Designing a minibinder against a DUF465 protein

A lysine stood out on the helical face of the target, a DUF465 domain-containing protein from an Acidobacteriota bacterium. Flanked by leucines and an isoleucine, it offered both a greasy stem to pack against and a charged tip to pair with. Every structure and binding effect described here came from a prediction model, so each is a plausible estimate and none is a measurement.

Target sequence: MDNKYISERVSSIRQEIEELRNLNEKYRAHNEHAVIEKSAHQNRELRLSQIKQELAIMLKGCGLQLPTP

Starting binder, 87 residues: MAKLSKKQKKRIKKARKKGKKRFKELRKLAKLAEKKKIKKEIRKTAKRYEKGFEKALKSLMPNVSPQIVLDIFAFVAELEVLRLLSQ

This is the structural model for those sequences.
């Protein structure tokens, strides 16, 4: 496992998560949304799923796995 | 082959302390949810990931950074909390 690569990627992911959190808070603050806003929200949900999968792969490379529901 | 070094054991102890703080802060995000069901799911999610992180620390390979493992578990937990908050 390349700790430096993983550390740099994890740091980049942290920044991305903070951005996604801010955008989702703005979305959550309104009850009605334009079509463009709904589409952007759907893309953020897809991106969140992709990030989770990437993190799961990194953890599996360490011989570990995420908890199951 | 190699057993955990004293340095690695110190890193694990430090990561466990940081983890308790990090997951406590995730549970606090439940306050942002308006629905009681969502508040409950956020707390349950944070608890599930904290337990998974503690289990991972017990089976950690010698060359694996406990801090990176904490970051991964905490980030995934945060992503799930964000999804719950957006509902």
């Amino acid at each position: 496992m390349d700790n430096k690569y993983i550390s740099e990627r994890v740091s980049s992911i942290r920044q991305e998560i903070e951005e996604l959190r801010n955008l989702n808070e703005k979305y959550r603050a309104h009850n009605e949304h334009a079509v463009i806003e709904k589409s952007a929200h759907q893309n953020r949900e897809l991106r969140l799923s992709q990030i989770k999968q990437e993190l799961a792969i990194m953890l599996k490379g360490c011989g570990l796995q995420l908890p199951t529901p | 082959m190699a057993k955990l070094s004293k340095k690695q054991k110190k890193r694990i102890k430090k990561a466990r302390k940081k983890g308790k703080k990090r997951f406590k802060e995730l549970r606090k995000l439940a306050k942002l949810a308006e629905k009681k069901k969502i508040k409950k799911e956020i707390r349950k999610t944070a608890k599930r990931y904290e337990k998974g992180f503690e289990k991972a620390l017990k089976s950690l390979m010698p060359n694996v950074s406990p801090q990176i493992v904490l970051d991964i578990f905490a980030f995934v937990a945060e992503l799930e909390v964000l999804r719950l908050l957006s509902q």

That lysine, target K52, formed a salt bridge with binder E80. The binder's third helix made most of the interface, laying I68, I72, F73, F75, V76 and L79 along the target's helices, while its second helix met the target's tail from L64 to P69.

In trial 1, A56→I/S65→N scored below the starting design. On the binder's second helix, isoleucine packed against target L64 just as alanine had, and the loop asparagine lost the serine's faint touch on target M1 and N3. Binder N63 and V64 also let go of the target, suggesting that the loop had been displaced. Neither edit was kept.

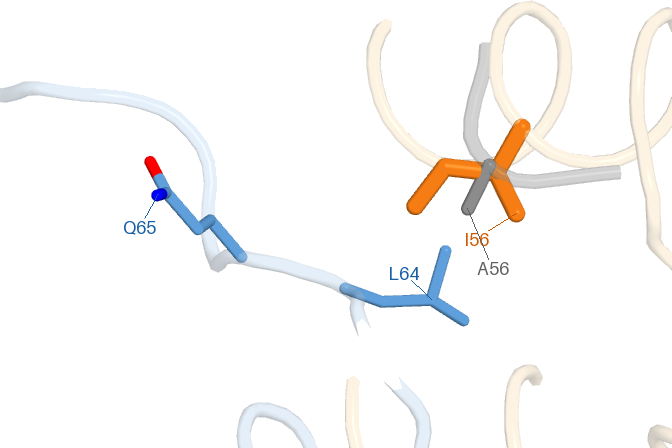
A56→I beside target L64 and Q65, with the old side chain gray, the new one orange and target residues blue. Here and below, any dashes link polar atoms that lie close in one sampled model; the text counts only contacts that most of the models share.

Trial 2 made R11→E/L79→V, and predicted affinity was far higher. Position 11, on the first helix, had no steady target contact either way. On the third helix, valine kept target I17 and L48 but gave up I51 and K52, while binder L29 and L82 gained packing on target R21 and L48. A smaller side chain may have let the helices settle together, though the credit could not be divided between the edits. This design became the parent.

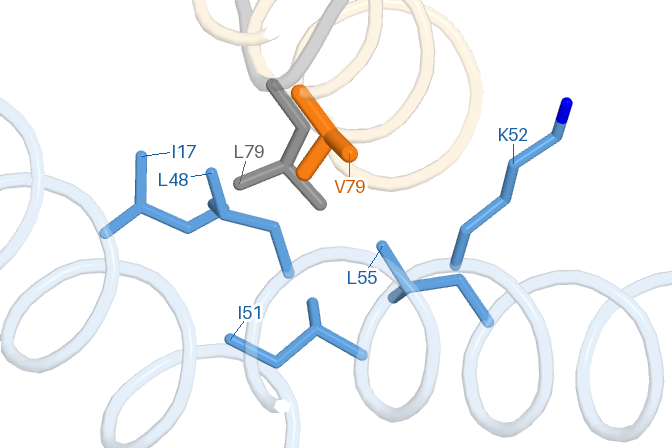
L79→V among target I17, L48, I51, K52 and L55.

Trial 3, R83→Q, was computed to be favorable. The arginine, late in the third helix, had hydrogen-bonded to the backbone of target E45. Glutamine instead packed on target L48 and hydrogen-bonded to S49 and K52, and binder V79 gained contact with K52. A neutral amide probably suited the lysine's surroundings better than another positive charge. The edit was carried forward.

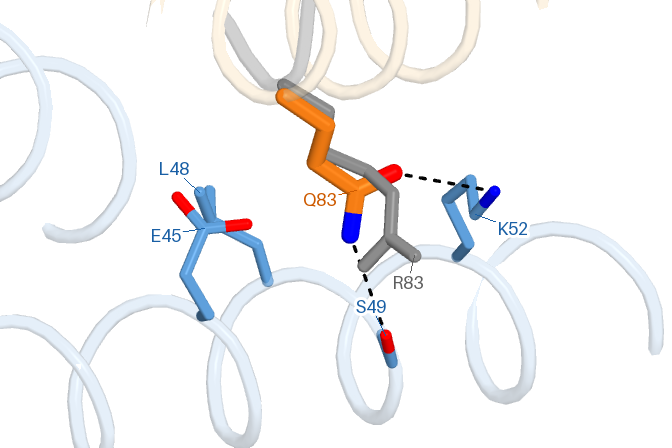
R83→Q with target E45, L48, S49 and K52.

With G52→T/L85→Y, trial 4 scored below the parent. Threonine on the second helix packed against target P67, which glycine had only grazed, and tyrosine near the binder's end lay on target R28 as leucine had. Binder F73 lost P67 and Y49 lost L66, so the threonine may have crowded existing packing on the tail.

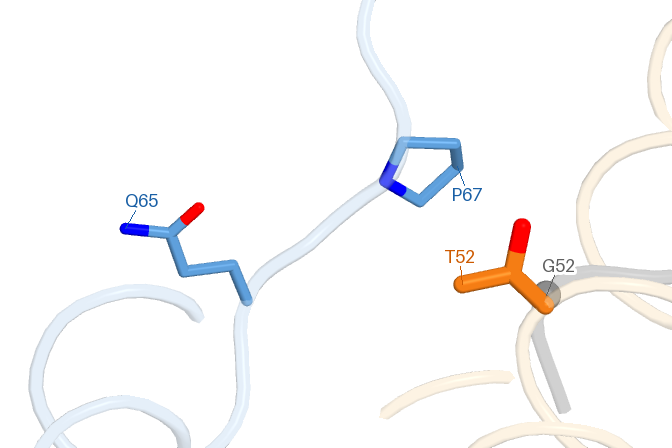
G52→T near target Q65 and P67.

M61→K, in trial 5, left predicted affinity about the same and was not adopted. The loop methionine had made no steady contact, and lysine only brushed target C62 and G63, as befitted a peripheral position.

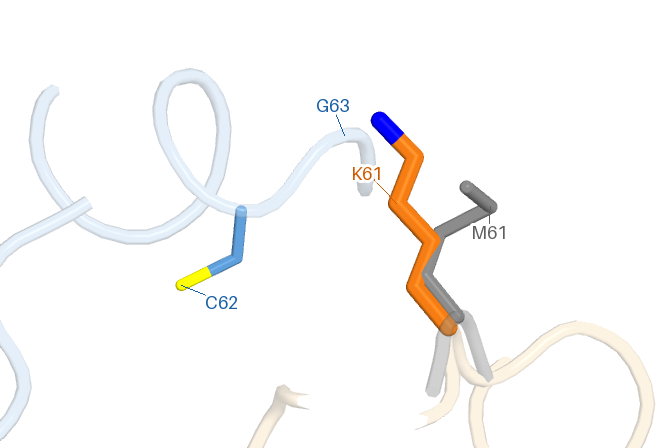
M61→K near target C62 and G63.

Trial 6 introduced Y49→W/I68→W and was expected to be a much weaker binder. W49 kept the tyrosine's contacts with target L66 and P67, while W68, early in the third helix, traded target S7 for N3 and I6. Further along, binder I72 and F75 gained contacts, but F73 lost target L66 and V79 lost K52. The bulky rings may have shifted the helix in its seat.

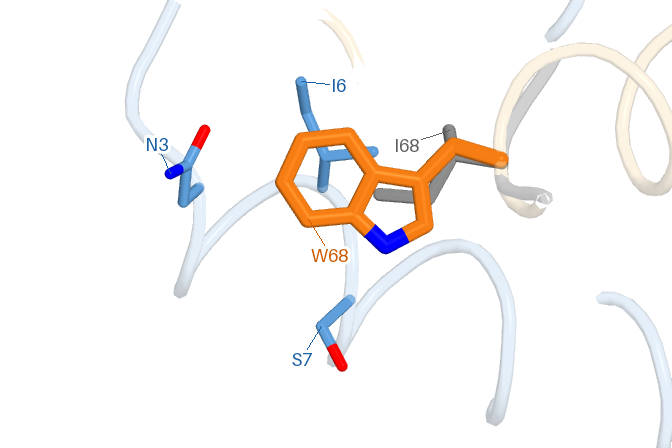
I68→W against target N3, I6 and S7.

Trial 7, D71→N/F75→W, was computed to be strongly unfavorable. In the third helix, neutralizing D71 removed its salt bridge to target R14 and loosened its packing on V10. Tryptophan kept the phenylalanine's contacts with target V10, R14 and I17 and also reached L55. The lost charge pair, the extra bulk or both could have been responsible.

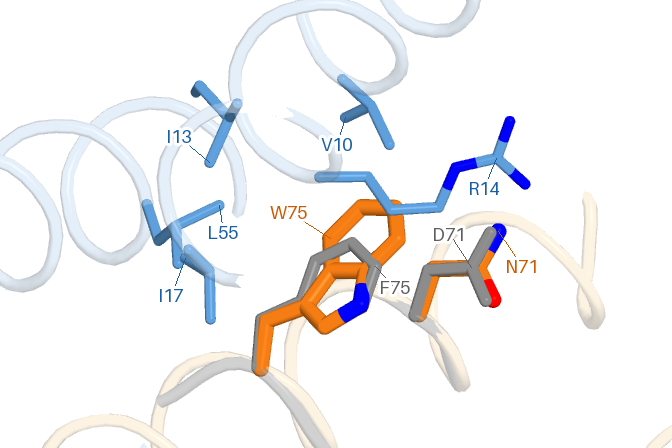
F75→W and D71→N with target V10, I13, R14, I17 and L55.

In trial 8, D71→N/Q83→N scored far below the parent. N71 still packed on target V10, but the bridge to R14 was again missing. Asparagine at 83, one carbon shorter than glutamine, lost the hydrogen bonds to target S49 and K52 and merely skimmed E45 and L48. Reach apparently mattered as well as the amide, although D71→N could have explained the drop too.

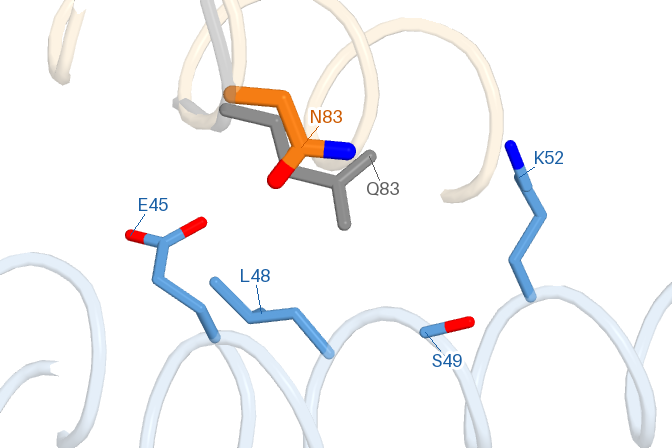
Q83→N with target E45, L48, S49 and K52.

For I68→V/S86→I, trial 9, predicted affinity was much lower. Valine lost the isoleucine's packing on target S7 and made only glancing contact with I6 and V10. At the other end of the same helix, S86 had hydrogen-bonded to target H41 and E45, whereas isoleucine could only rest against E45. Both ends seemed to have lost some grip.

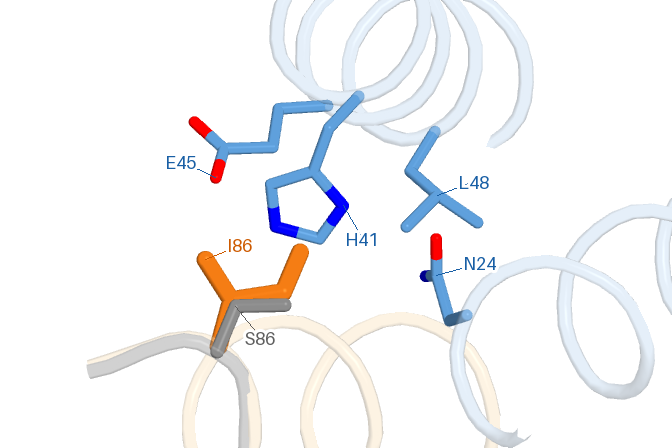
S86→I near target N24, H41, E45 and L48.

Trial 10 tested Y49→R/E80→R, which was computed to be highly unfavorable. R49 exchanged ring packing on target L66 and P67 for a hydrogen bond to the P67 backbone, and put positive charge close to target K52. R80 broke the salt bridge to that lysine and hardly reached it. Binder R48 and F73 lost P67 as well. Repulsion in place of attraction around K52 was a likely cause.

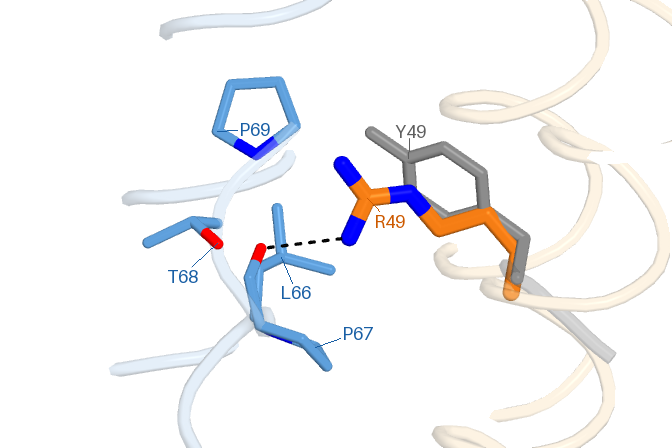
Y49→R beside target L66, P67, T68 and P69.

The L32→Y/Q83→Y design of trial 11 was expected to bind far more weakly than the parent. On the first helix, position 32 only grazed target R28 with either side chain. Y83 gave up the glutamine's contacts with target L48, S49 and K52 for a faint touch on E45, which made it the likelier culprit.

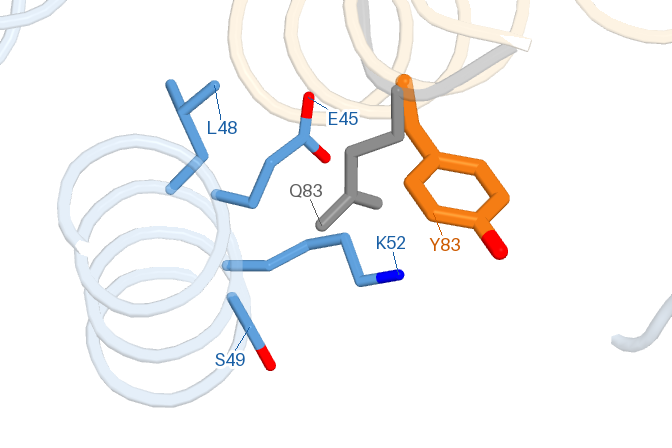
Q83→Y with target E45, L48, S49 and K52.

Predicted affinity was lower in trial 12, with R48→E/G52→I, both on the second helix. The arginine had lain against target P67 and P69, whereas the shorter glutamate made no steady contact. I52 packed on P67 while binder F73 lost it, just as with threonine, again suggesting competition for that proline.

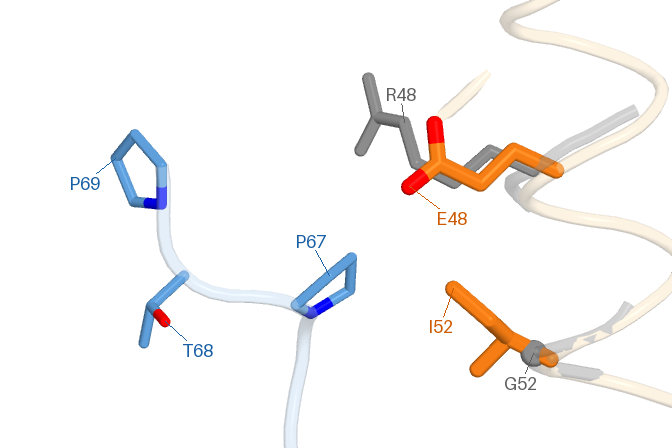
R48→E and G52→I by target P67, T68 and P69.

Trial 13, L29→Y/N63→E, scored about level with the parent, which was retained. Tyrosine on the first helix packed on target R21 as leucine had. The loop's hydrogen bond from position 63 to target N3 survived, presumably because it used the binder's backbone.

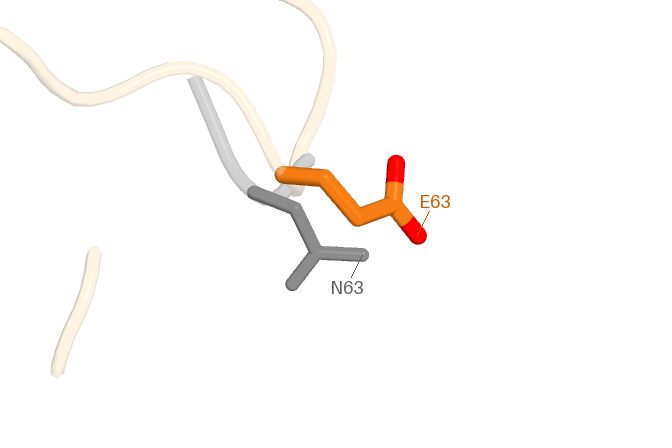
N63→E, with no target residue near enough to be drawn.

S65→D was computed to be roughly neutral in trial 14 and was not kept. Neither side chain held a steady target contact from this loop position, leaving the new charge without a partner.

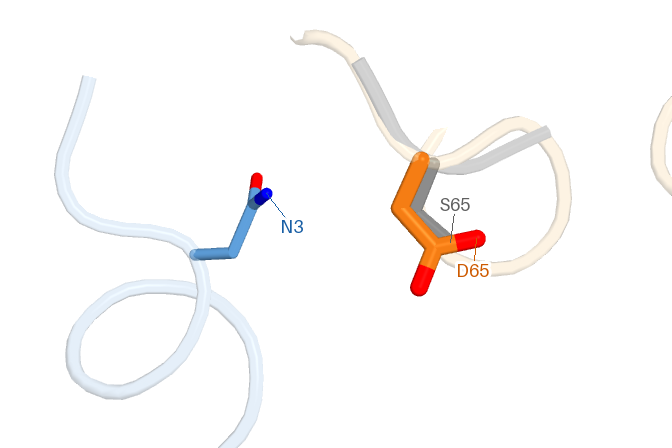
S65→D near target N3.

Trial 15 combined L60→M/F75→N, and the design was expected to be a stronger binder. In the loop, methionine packed on target L64, which leucine had scarcely reached. N75 kept the phenylalanine's packing on target R14 and I17 and hydrogen-bonded to the backbone of V10. Binder R22, I68 and I72 gained contacts with target R14, N3 and M58, respectively, perhaps because the smaller side chain allowed a closer approach. Binder Y49 lost target L66 here too, so that contact was evidently dispensable. Both edits entered the parent, their separate contributions unknown.

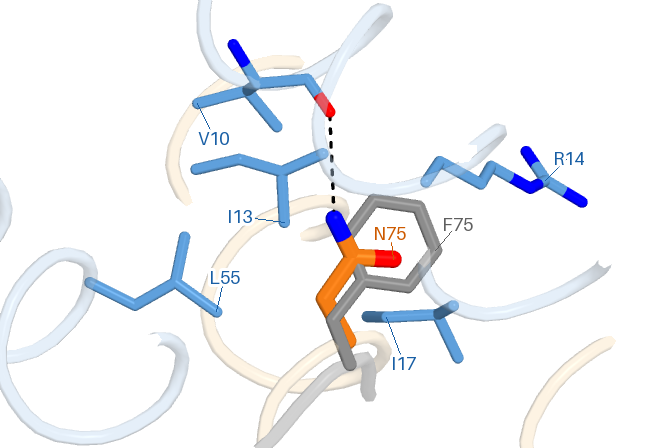
F75→N among target V10, I13, R14, I17 and L55.

In trial 16, L29→M/S86→E left predicted affinity essentially unchanged, and the parent stayed. Methionine packed on target R21 like leucine. Where serine had hydrogen-bonded to target E45, glutamate packed against N24, R28, H41 and E45, with a salt bridge to R28 and a hydrogen bond to H41. The contacts did not explain why this brought no gain.

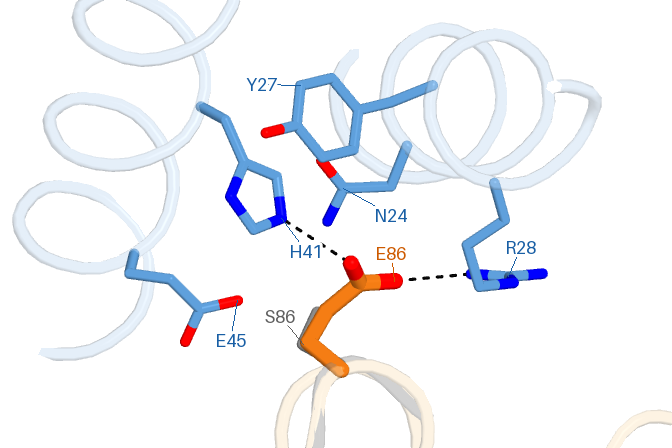
S86→E with target N24, Y27, R28, H41 and E45.

The best design was that of trial 15, carrying R11→E/L60→M/F75→N/L79→V/R83→Q. It scored far above the start, and its interface was modelled with confidence.

Final sequence: MAKLSKKQKKEIKKARKKGKKRFKELRKLAKLAEKKKIKKEIRKTAKRYEKGFEKALKSMMPNVSPQIVLDIFANVAEVEVLQLLSQ

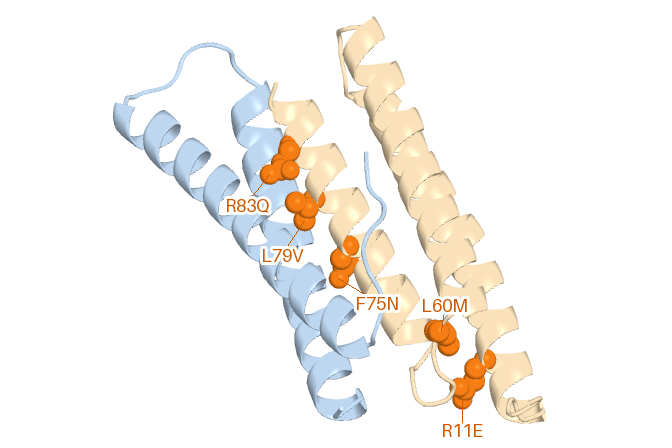
The final complex, with the target pale blue, the binder pale orange and side chains changed from the start shown as orange spheres.

The predictions favored a binder whose third helix carried the interface, with hydrophobic I68, I72, F73 and V76 against the target's nonpolar face and compact residues at 75 and 79. Around target K52, they favored glutamate at binder 80 and, most clearly, glutamine at 83, long enough to bond to both S49 and K52. Designs did best with aspartate at 71 near target R14, a polar residue at 86, and binder R48, Y49 and M60 along the target's tail. Though mostly inferred from paired edits, the features to avoid were positive charge near target K52, tryptophan at binder 49, 68 or 75, a shorter side chain at 68, and added bulk at binder 52, where glycine left target P67 available to F73.